Sequence edits in a minibinder against a sea cucumber fibrinogen C-terminal domain-containing protein

The target was a fibrinogen C-terminal domain-containing protein from Stichopus japonicus, or possibly one domain of it.

Target sequence: MNGAISTLKCRNLRGTAESHLEWCPTNKTFSNETCERTCDDPDTCISSTSRTGLEKCVCVGDYMIQGEDCIPQNQCSCFAADKGTVLMNGESYVNSGCTRRSNCSNNQLMVEDSYHCSDDATCDVREGVRRCYCIDGYEGDGVTCTRKAVPKDCQELYVDGSSDGVYTIYPDGWPSGIQVYCEMESNGGGWTVIQRRSSAAVDFYRTWAEYKTGFEHPRGDHWLGNDYIHAITNQKEYSLRIDLTDSSSSSYYALYSSFSISDDAEKYRLSIGSYSGNSG

Starting binder sequence: MEEIELEIPEDFEDNLLIQFALLLAFVIKKYKIPNAKVRIVKDGGGLIAELEGVKSKMKIKPKKS

A model of the two together, with the target as the first chain:
Amino acid sequence: MNGAISTLKCRNLRGTAESHLEWCPTNKTFSNETCERTCDDPDTCISSTSRTGLEKCVCVGDYMIQGEDCIPQNQCSCFAADKGTVLMNGESYVNSGCTRRSNCSNNQLMVEDSYHCSDDATCDVREGVRRCYCIDGYEGDGVTCTRKAVPKDCQELYVDGSSDGVYTIYPDGWPSGIQVYCEMESNGGGWTVIQRRSSAAVDFYRTWAEYKTGFEHPRGDHWLGNDYIHAITNQKEYSLRIDLTDSSSSSYYALYSSFSISDDAEKYRLSIGSYSGNSG
Amino acid sequence: MEEIELEIPEDFEDNLLIQFALLLAFVIKKYKIPNAKVRIVKDGGGLIAELEGVKSKMKIKPKKS
Repeated sequence: MNGAISTLKCRNLRGTAESHLEWCPTNKTFSNETCERTCDDPDTCISSTSRTGLEKCVCVGDYMIQGEDCIPQNQCSCFAADKGTVLMNGESYVNSGCTRRSNCSNNQLMVEDSYHCSDDATCDVREGVRRCYCIDGYEGDGVTCTRKAVPKDCQELYVDGSSDGVYTIYPDGWPSGIQVYCEMESNGGGWTVIQRRSSAAVDFYRTWAEYKTGFEHPRGDHWLGNDYIHAITNQKEYSLRIDLTDSSSSSYYALYSSFSISDDAEKYRLSIGSYSGNSG
Repeated sequence: MEEIELEIPEDFEDNLLIQFALLLAFVIKKYKIPNAKVRIVKDGGGLIAELEGVKSKMKIKPKKS
């Protein structure tokens, strides 16, 4: 028998009548293939032949280098069976049903067999990454999804330690939001300012159209806008507080138990409830 | 002595600005706030409750359920 008697050969011996067998270490193959991979860095070739076409014993195919050994890739410590390949350290893989997540950490594979999307999430691939993604209107990691907060007034924004300032609220009919000043640090917090007048510098002698849309800026003296006040005061029942400060810095307040205004067609008609306040 | 001054234009219809001026005037009178005035002024098609002698802030909060 001819070439079948020849076992492994070095490239320089190819085609000679006399063949020297080159024994490859366990799992290595005599080949001119140049890309050997390691379990620790499976996406990068770490050795190659120095000559194109030169055959030598190489660790390729379904085998990877671990230390000095050539082992089957399914014996690498971060081999993800669901993916059929070895994960890099820090890499995760989620199967097509989002029922299993494999994570390679510290070159050890960790498998979550209990991976599961929230009822408010879908298993999807986005920018090459499969995982659970919360549906529109929800936020979270896809395993847990919560409805996004869409605050309708300053009270819905309020938490202990909130600061006074300008915030965005989304009253009914204004899905793009409006900026308002929230008083959070006084009087129990959660107050939405609709008018401020602290100096003569801002001219409040304005047209009906300007009162309808509002004027000036929430951080300073301003009128919020009758359309916004209508939208806010008709989404829930509201109280009105009026704070007054005289030229001697004495403070006064009035509290009305209910407050709303109608729309432009009804000329923003005021509805006001029971008074209370400090009597001095 | 507090003094409240309301000047309502002859051709003025009831509207929100008069109602806010009345709310402010009521508070000023109730507390006898010194040297404070509120007036409704109409000139050239504009309206305002003029405040003199006081700073004001109006704010709203939902009622407790």

All structures and binding effects described here were predicted by computation, and none should be taken as an experimental result.

1. E13L/Q19M/V41T was made in the starting binder. Helix residue Q19 lay against target L270 and hydrogen-bonded to its backbone, while E13 and V41 had no lasting target contact. The mutant was predicted to bind worse and was discarded. M19 still touched L270 but lost the hydrogen bond, and binder A49 and L51 lost contact with target R197. Either loss may have contributed.

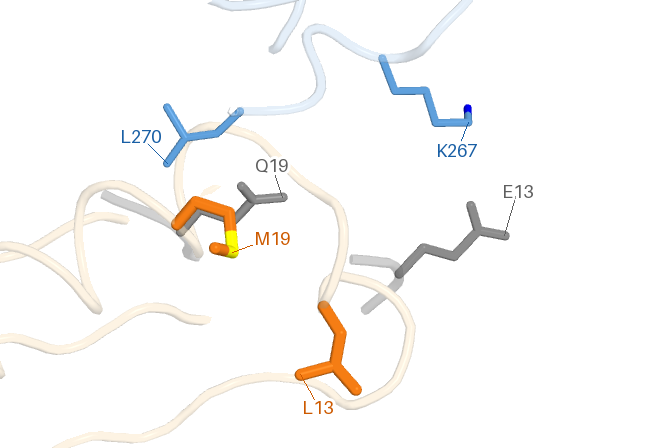
Q19M and E13L near target K267 and L270, with old side chains gray, new ones orange and target residues blue. Dashes in these pictures mark polar contacts in a single prediction; the text goes by what most predictions agree on, which may be fewer bonds.

2. S56A altered the binder's third strand, where the serine hydrogen-bonded to target Q195 and paired with the backbone of R197. With this edit, the binder was expected to grip about as tightly as the parent, which was retained. A56 lost the Q195 bond but kept the backbone pairing, suggesting that the hydroxyl was dispensable.

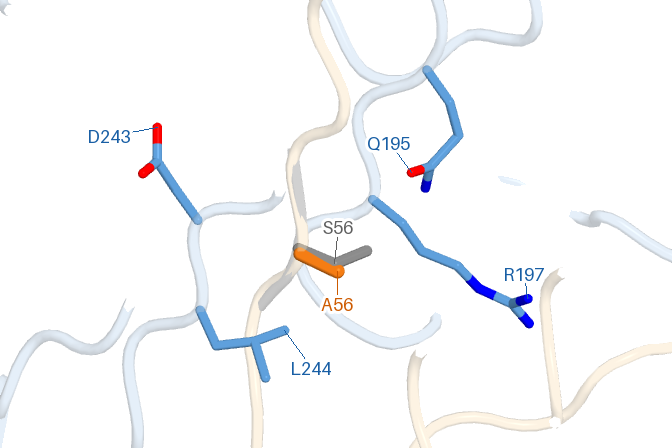
S56A with target Q195, R197, D243 and L244.

3. In F20P/I28M/G46V, helix residue F20 had rested on target W223 and F259, I28 had grazed L244, and the G46 backbone had bonded to Y205. The predicted effect on binding was a reduction, and the edits were dropped. P20 touched target W223 and I261 but not F259, neighboring helix contacts shifted, and V46 traded the Y205 bond for contact with W208. Proline removes the aromatic ring and a helical backbone hydrogen bond, making it a plausible but unproven cause.

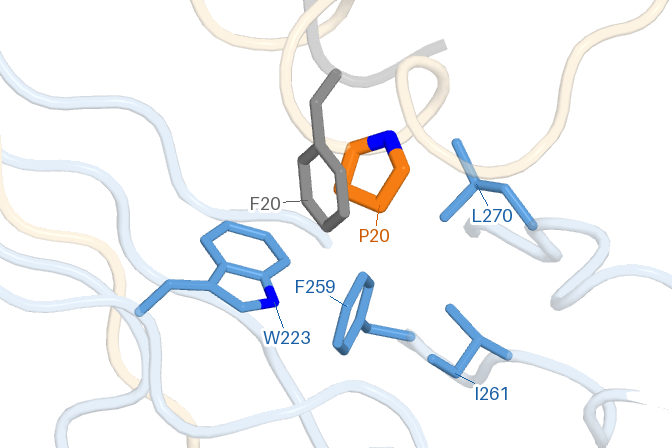
F20P with target W223, F259, I261 and L270.

4. L17V/G46K/M58I changed L17, which touched target Y211; G46, whose backbone bonded to Y205; and third-strand M58, which lay against I194, Q195 and I242. The modelled interface bound better, and this mutant became the parent. V17 kept its contact, K46 lay along target Y205, R206 and T207, and I58 additionally reached L240. Binder F20 also gained target I194. Isoleucine suits a strand and may have filled this hydrophobic site better, while lysine added surface contact, but their contributions could not be separated.

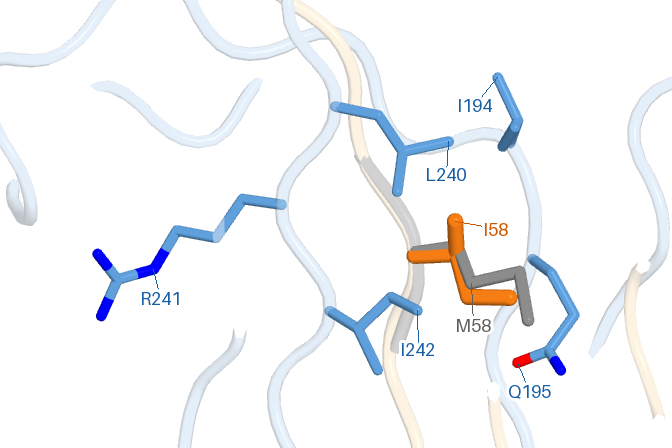
M58I with target I194, Q195, L240, R241 and I242.

5. In I28L/G45A/K63Y, I28 had only brushed target L244, and loop residue G45 had brushed T207 and W208. K63 had formed a salt bridge with target E237, hydrogen-bonded to the S257 backbone and touched Y238. Once these edits were made, the predicted grip was far looser than the parent's, and they were rejected. Y63 kept backbone pairing with E237 but lost those other interactions, whereas L28 and A45 remained marginal. Tyrosine may have fitted poorly, although the contacts alone did not establish why the drop was so large.

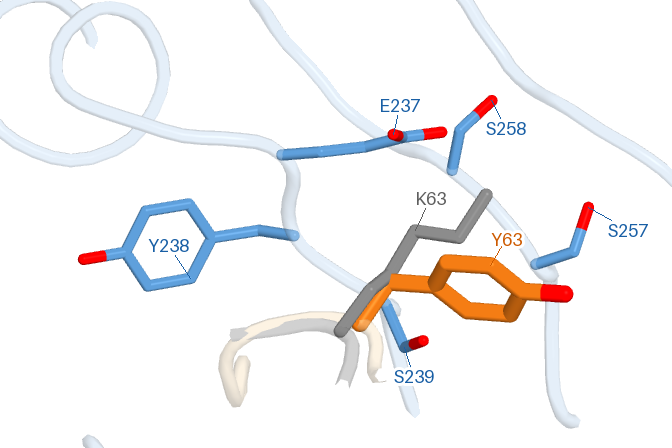
K63Y with target E237, Y238, S239, S257 and S258.

6. K59T replaced a third-strand lysine that lay across target W191 and V193 and formed salt bridges with E183 and D243, close to the positively charged R241. The computed effect was neutral, and the parent stood. T59 touched target W191, T192 and V193 and kept backbone pairing with R241. Losing the salt bridges may have been offset by relief of the repulsion from R241.

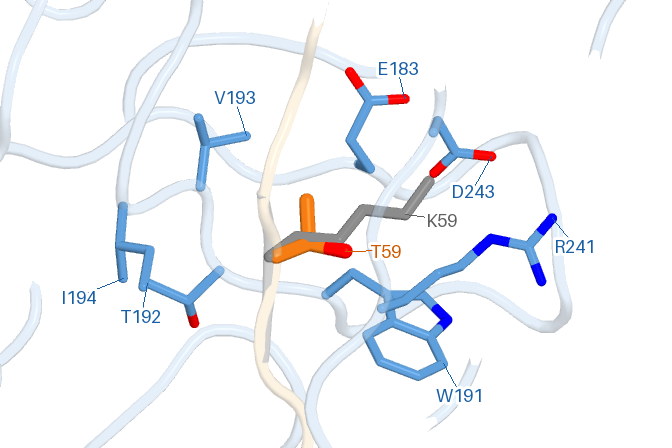
K59T with target E183, W191, T192, V193, I194, R241 and D243.

7. F20L/V27W/Y31H altered the helix face. F20 had contacted target I194, W223 and F259, V27 had touched L244, and Y31 had rested on Y252 while hydrogen-bonding to Y253, Y275 and N278. This mutant was predicted to bind far worse and was set aside. L20 retained only target W223, and H31 hydrogen-bonded only to the N278 backbone. W27 spread onto target Y253, A254 and Y275. A poorly filled site at position 20, crowding by tryptophan, or both could explain the decline.

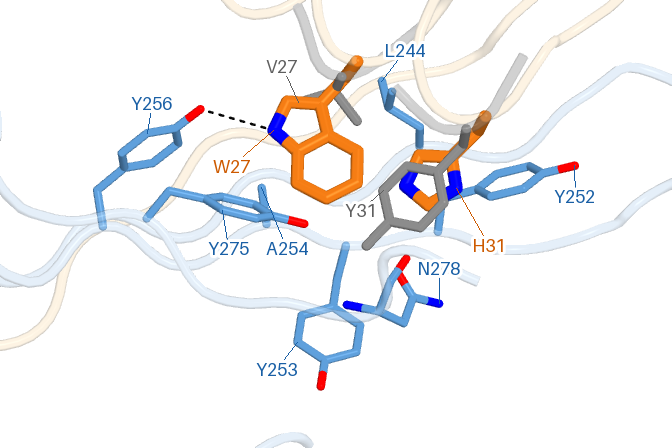
Y31H and V27W with target L244, Y252, Y253, A254, Y256, Y275 and N278.

8. L24F/P34E/K59S changed helix residue L24, which touched target I242; loop residue P34, which skimmed D246 and Y252; and K59, the partner of E183 and D243. The resulting binder was expected to hold about as tightly as the parent and was not adopted. F24 additionally reached target L244, but binder F20 and I58 lost contact with I194 and I242, respectively. E34 had no lasting contact, and S59 kept backbone pairing without salt bridges. The larger ring may simply have redistributed hydrophobic packing.

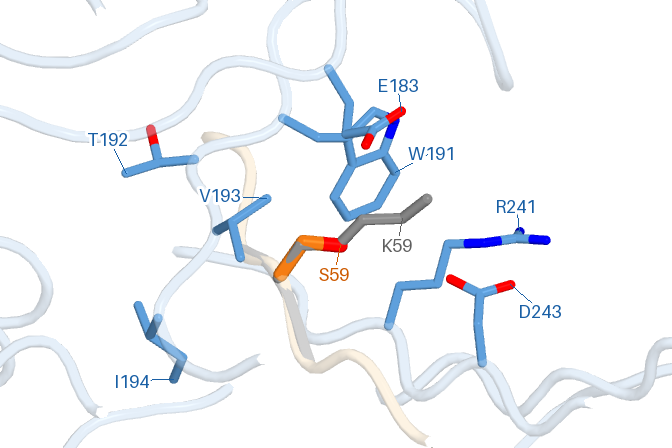
K59S with target E183, W191, T192, V193, I194, R241 and D243.

9. P62T replaced the proline ending the third strand, which sat against target D153, Q155 and Y238. Against the parent, the predicted effect was neutral, so the edit was not kept. T62 lost D153 but hydrogen-bonded to the target E237 backbone, while binder K63 lost its salt bridge to E237. These changes may have balanced, and neither the proline nor that bridge appeared essential.

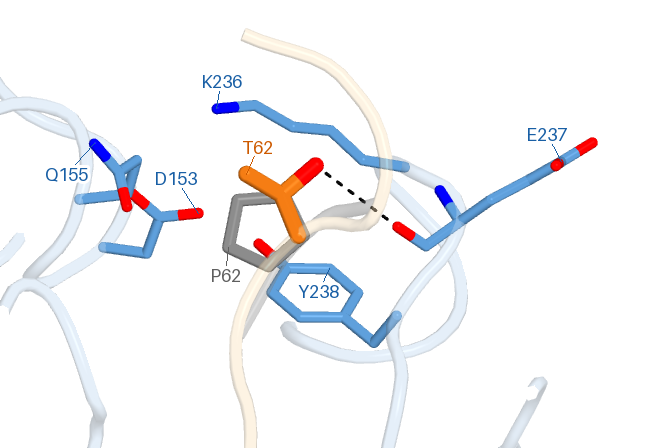
P62T with target D153, Q155, K236, E237 and Y238.

10. In K55R/I60A/P62K, K55 had touched target S198 and paired with T245. I60 had occupied a largely hydrophobic site including target I194, I232, Y238, L240 and F259, and P62 had lain beside D153. The modelled interface bound no differently, and the parent remained. A60 kept its backbone bond but packed only against target F259. K62 formed salt bridges with target D153 and E156, and R55 added packing on T245. These gains may have compensated for the smaller side chain at position 60.

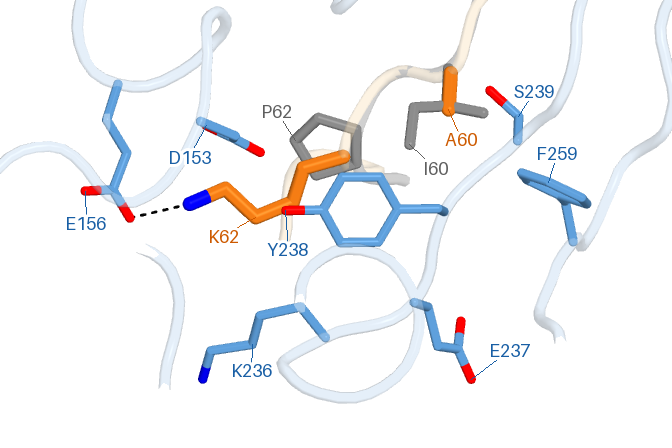
I60A and P62K with target D153, E156, K236, E237, Y238, S239 and F259.

11. F26I/V41I/A49P changed helix residue F26, which leaned on target Y275; V41, which grazed Y205; and second-strand A49, whose backbone bonded to R197. With these edits, the predicted grip matched the parent's, and none was carried forward. I26 and I41 made no persistent contact, while P49 kept the bond and added target F204. The aromatic contact at position 26 was apparently either minor or replaceable.

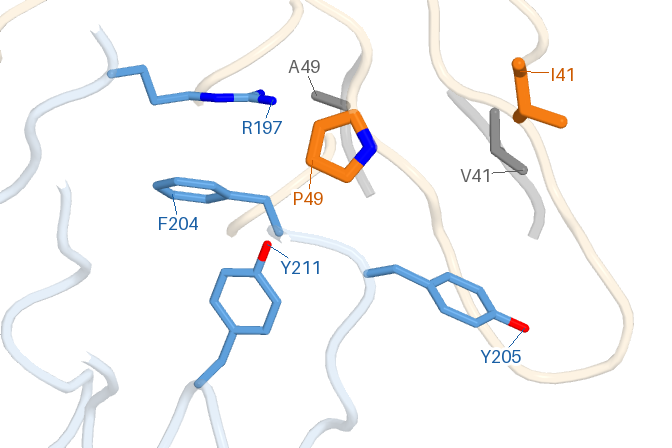
A49P and V41I with target R197, F204, Y205 and Y211.

12. In L47W/K59F/I60V, L47 had paired with the backbone of target R206, K59 had bridged E183 and D243, and I60 had filled its hydrophobic site. The computed effect was neutral, leaving the parent in place. W47 lost target contact, F59 covered much of the lysine's surface without salt bridges, and V60 no longer packed on target T192 or I232. Both 59 and 60 kept their backbone pairing, which may explain the tolerance.

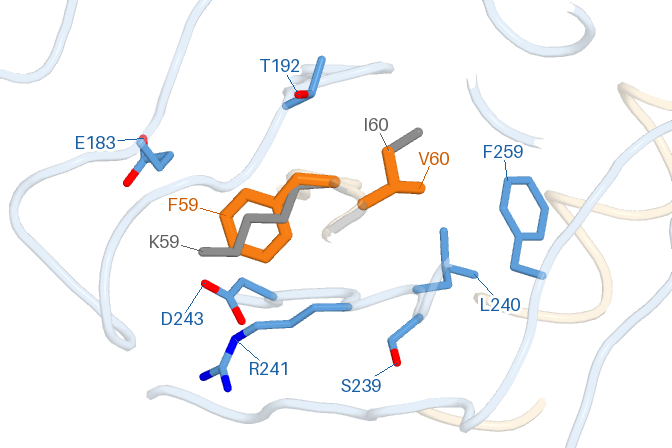
K59F and I60V with target E183, T192, S239, L240, R241, D243 and F259.

13. G45A was tested alone, at a loop position that only brushed target T207 and W208. The mutant was predicted to bind no differently and was not retained. A45 also grazed target R206 but made no firm contact. The large decline in mutant 5 therefore probably involved I28L, K63Y or the combination of edits.

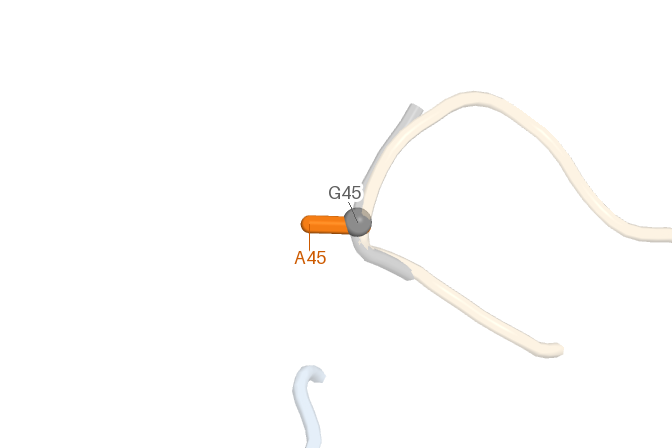
G45A, with no target residue close enough to be drawn.

14. S56D/P62R/K63L changed S56, which hydrogen-bonded to target Q195; P62, which touched D153, Q155 and Y238; and K63, which bridged E237. This binder was expected to grip about as tightly as the parent, which was kept. D56 preserved the Q195 bond and added contacts with target R197, and R62 formed salt bridges with D153 and E156. L63 lost the E237 bridge but retained backbone pairing and packing on Y238. Gains may have balanced losses, and removal of the lysine alone seemed unlikely to explain mutant 5.

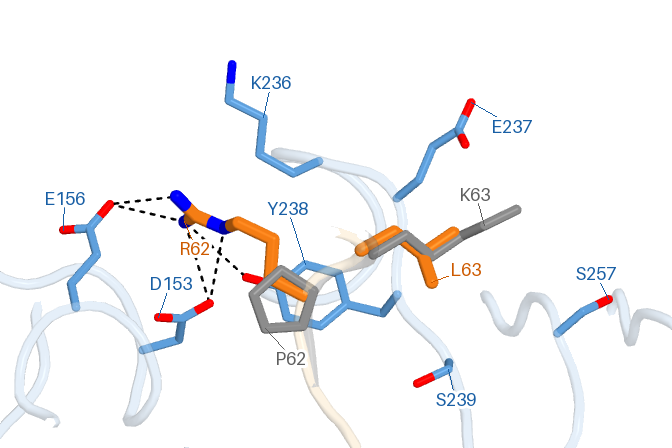
P62R and K63L with target D153, E156, K236, E237, Y238, S239 and S257.

15. I48G removed a second-strand side chain that rested on target F204 and Y205. Judged against the parent, the predicted effect was an improvement, and this mutant became the new parent. G48 only skimmed target F204, Y205 and Y211, while binder V41 now packed on Y205. The contacts did not fully explain the gain, but glycine may have relieved crowding or let the strands settle against this aromatic patch.

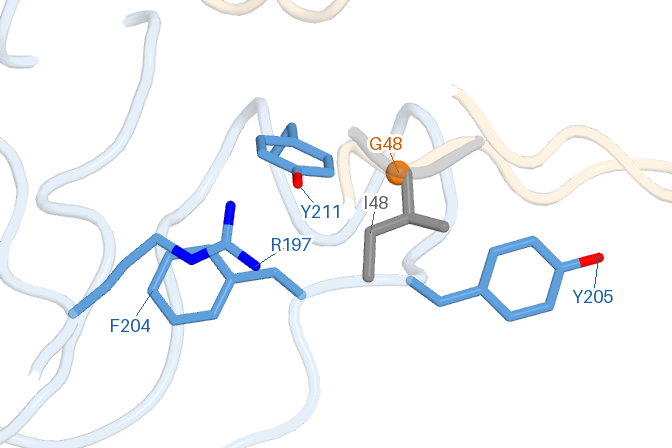
I48G with target R197, F204, Y205 and Y211.

16. In V41K/L47Y/K59T, V41 had touched target Y205, L47 had paired with R206, and K59 had bridged E183 and D243. The modelled interface bound no differently, so the parent was unchanged. K41 and Y47 preserved the earlier contacts, and Y47 added target W208. T59 again lacked salt bridges, while binder D14 formed new ones with target K267 and R269. These added contacts seemed to offer little net benefit.

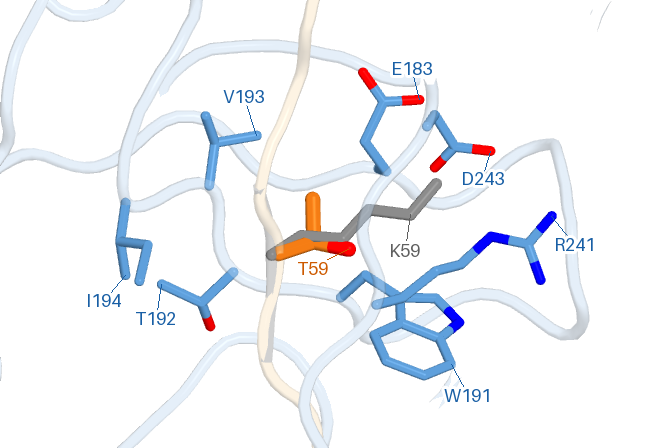
K59T with target E183, W191, T192, V193, I194, R241 and D243.

17. Y31H/G45D/K59T changed Y31, which lay against target Y252, N278 and S279 within a hydrogen-bond network; G45, which grazed R206, T207 and W208; and the salt-bridging K59. Once the edits were made, the predicted grip was about the parent's, and they were not adopted. H31 lost target S279 but kept bonds to Y275 and the Y253 and N278 backbones. D45 stayed marginal, and T59 kept backbone pairing. Histidine could apparently stand in for tyrosine here, pointing to F20L or V27W as the likelier liability in mutant 7.

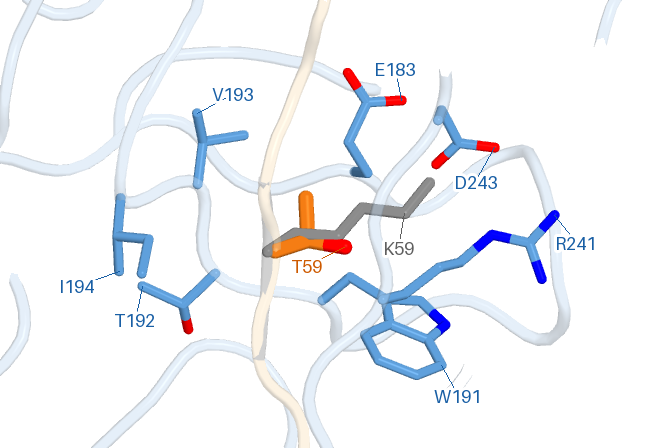
K59T with target E183, W191, T192, V193, I194, R241 and D243.

The best design was mutant 15, carrying L17V/G46K/I48G/M58I. It was predicted to bind far better than the starting design, and its interface was modelled with confidence.

Final binder sequence: MEEIELEIPEDFEDNLVIQFALLLAFVIKKYKIPNAKVRIVKDGGKLGAELEGVKSKIKIKPKKS

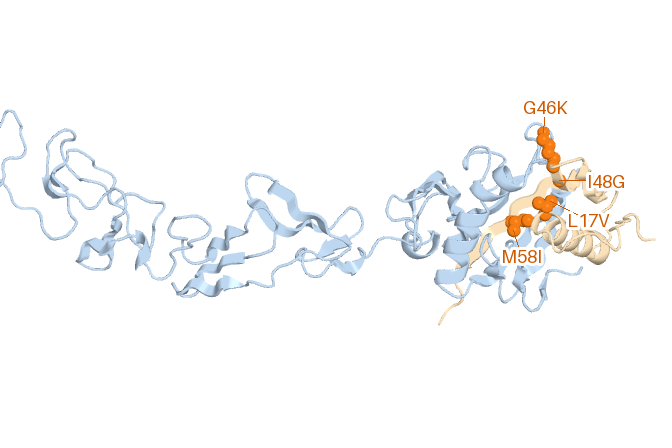
The final complex, with the target pale blue, the binder pale orange and side chains that differ from the start shown as orange spheres.

The predictions favored a binder whose residues 55–63 paired through their backbone with target segments T192–R197 and E237–T245. Along this strand, I58 and I60 supplied branched hydrophobic side chains to the site around target I194 and L240, although smaller residues at 60 were tolerated alongside other edits. Positions 56, 59 and 62 accepted varied chemistry, and extra salt bridges brought no evident net gain.

On the binder helix, the predictions favored aromatic F20 against target W223 and F259, aliphatic L23 and compact V27 near I242 and L244, and a hydrogen-bonding ring at 31 near Y275 and N278. Beside target F204–T207, they favored glycine at binder position 48, the only gain traced to a single edit, and lysine at 46, which arrived with V17 and I58. Edits to avoid on present evidence were proline or leucine at 20, tryptophan at 27 and tyrosine at 63, with caution also over Q19M and I28L. Each appeared only in combinations predicted to bind worse, so none was individually shown to be responsible.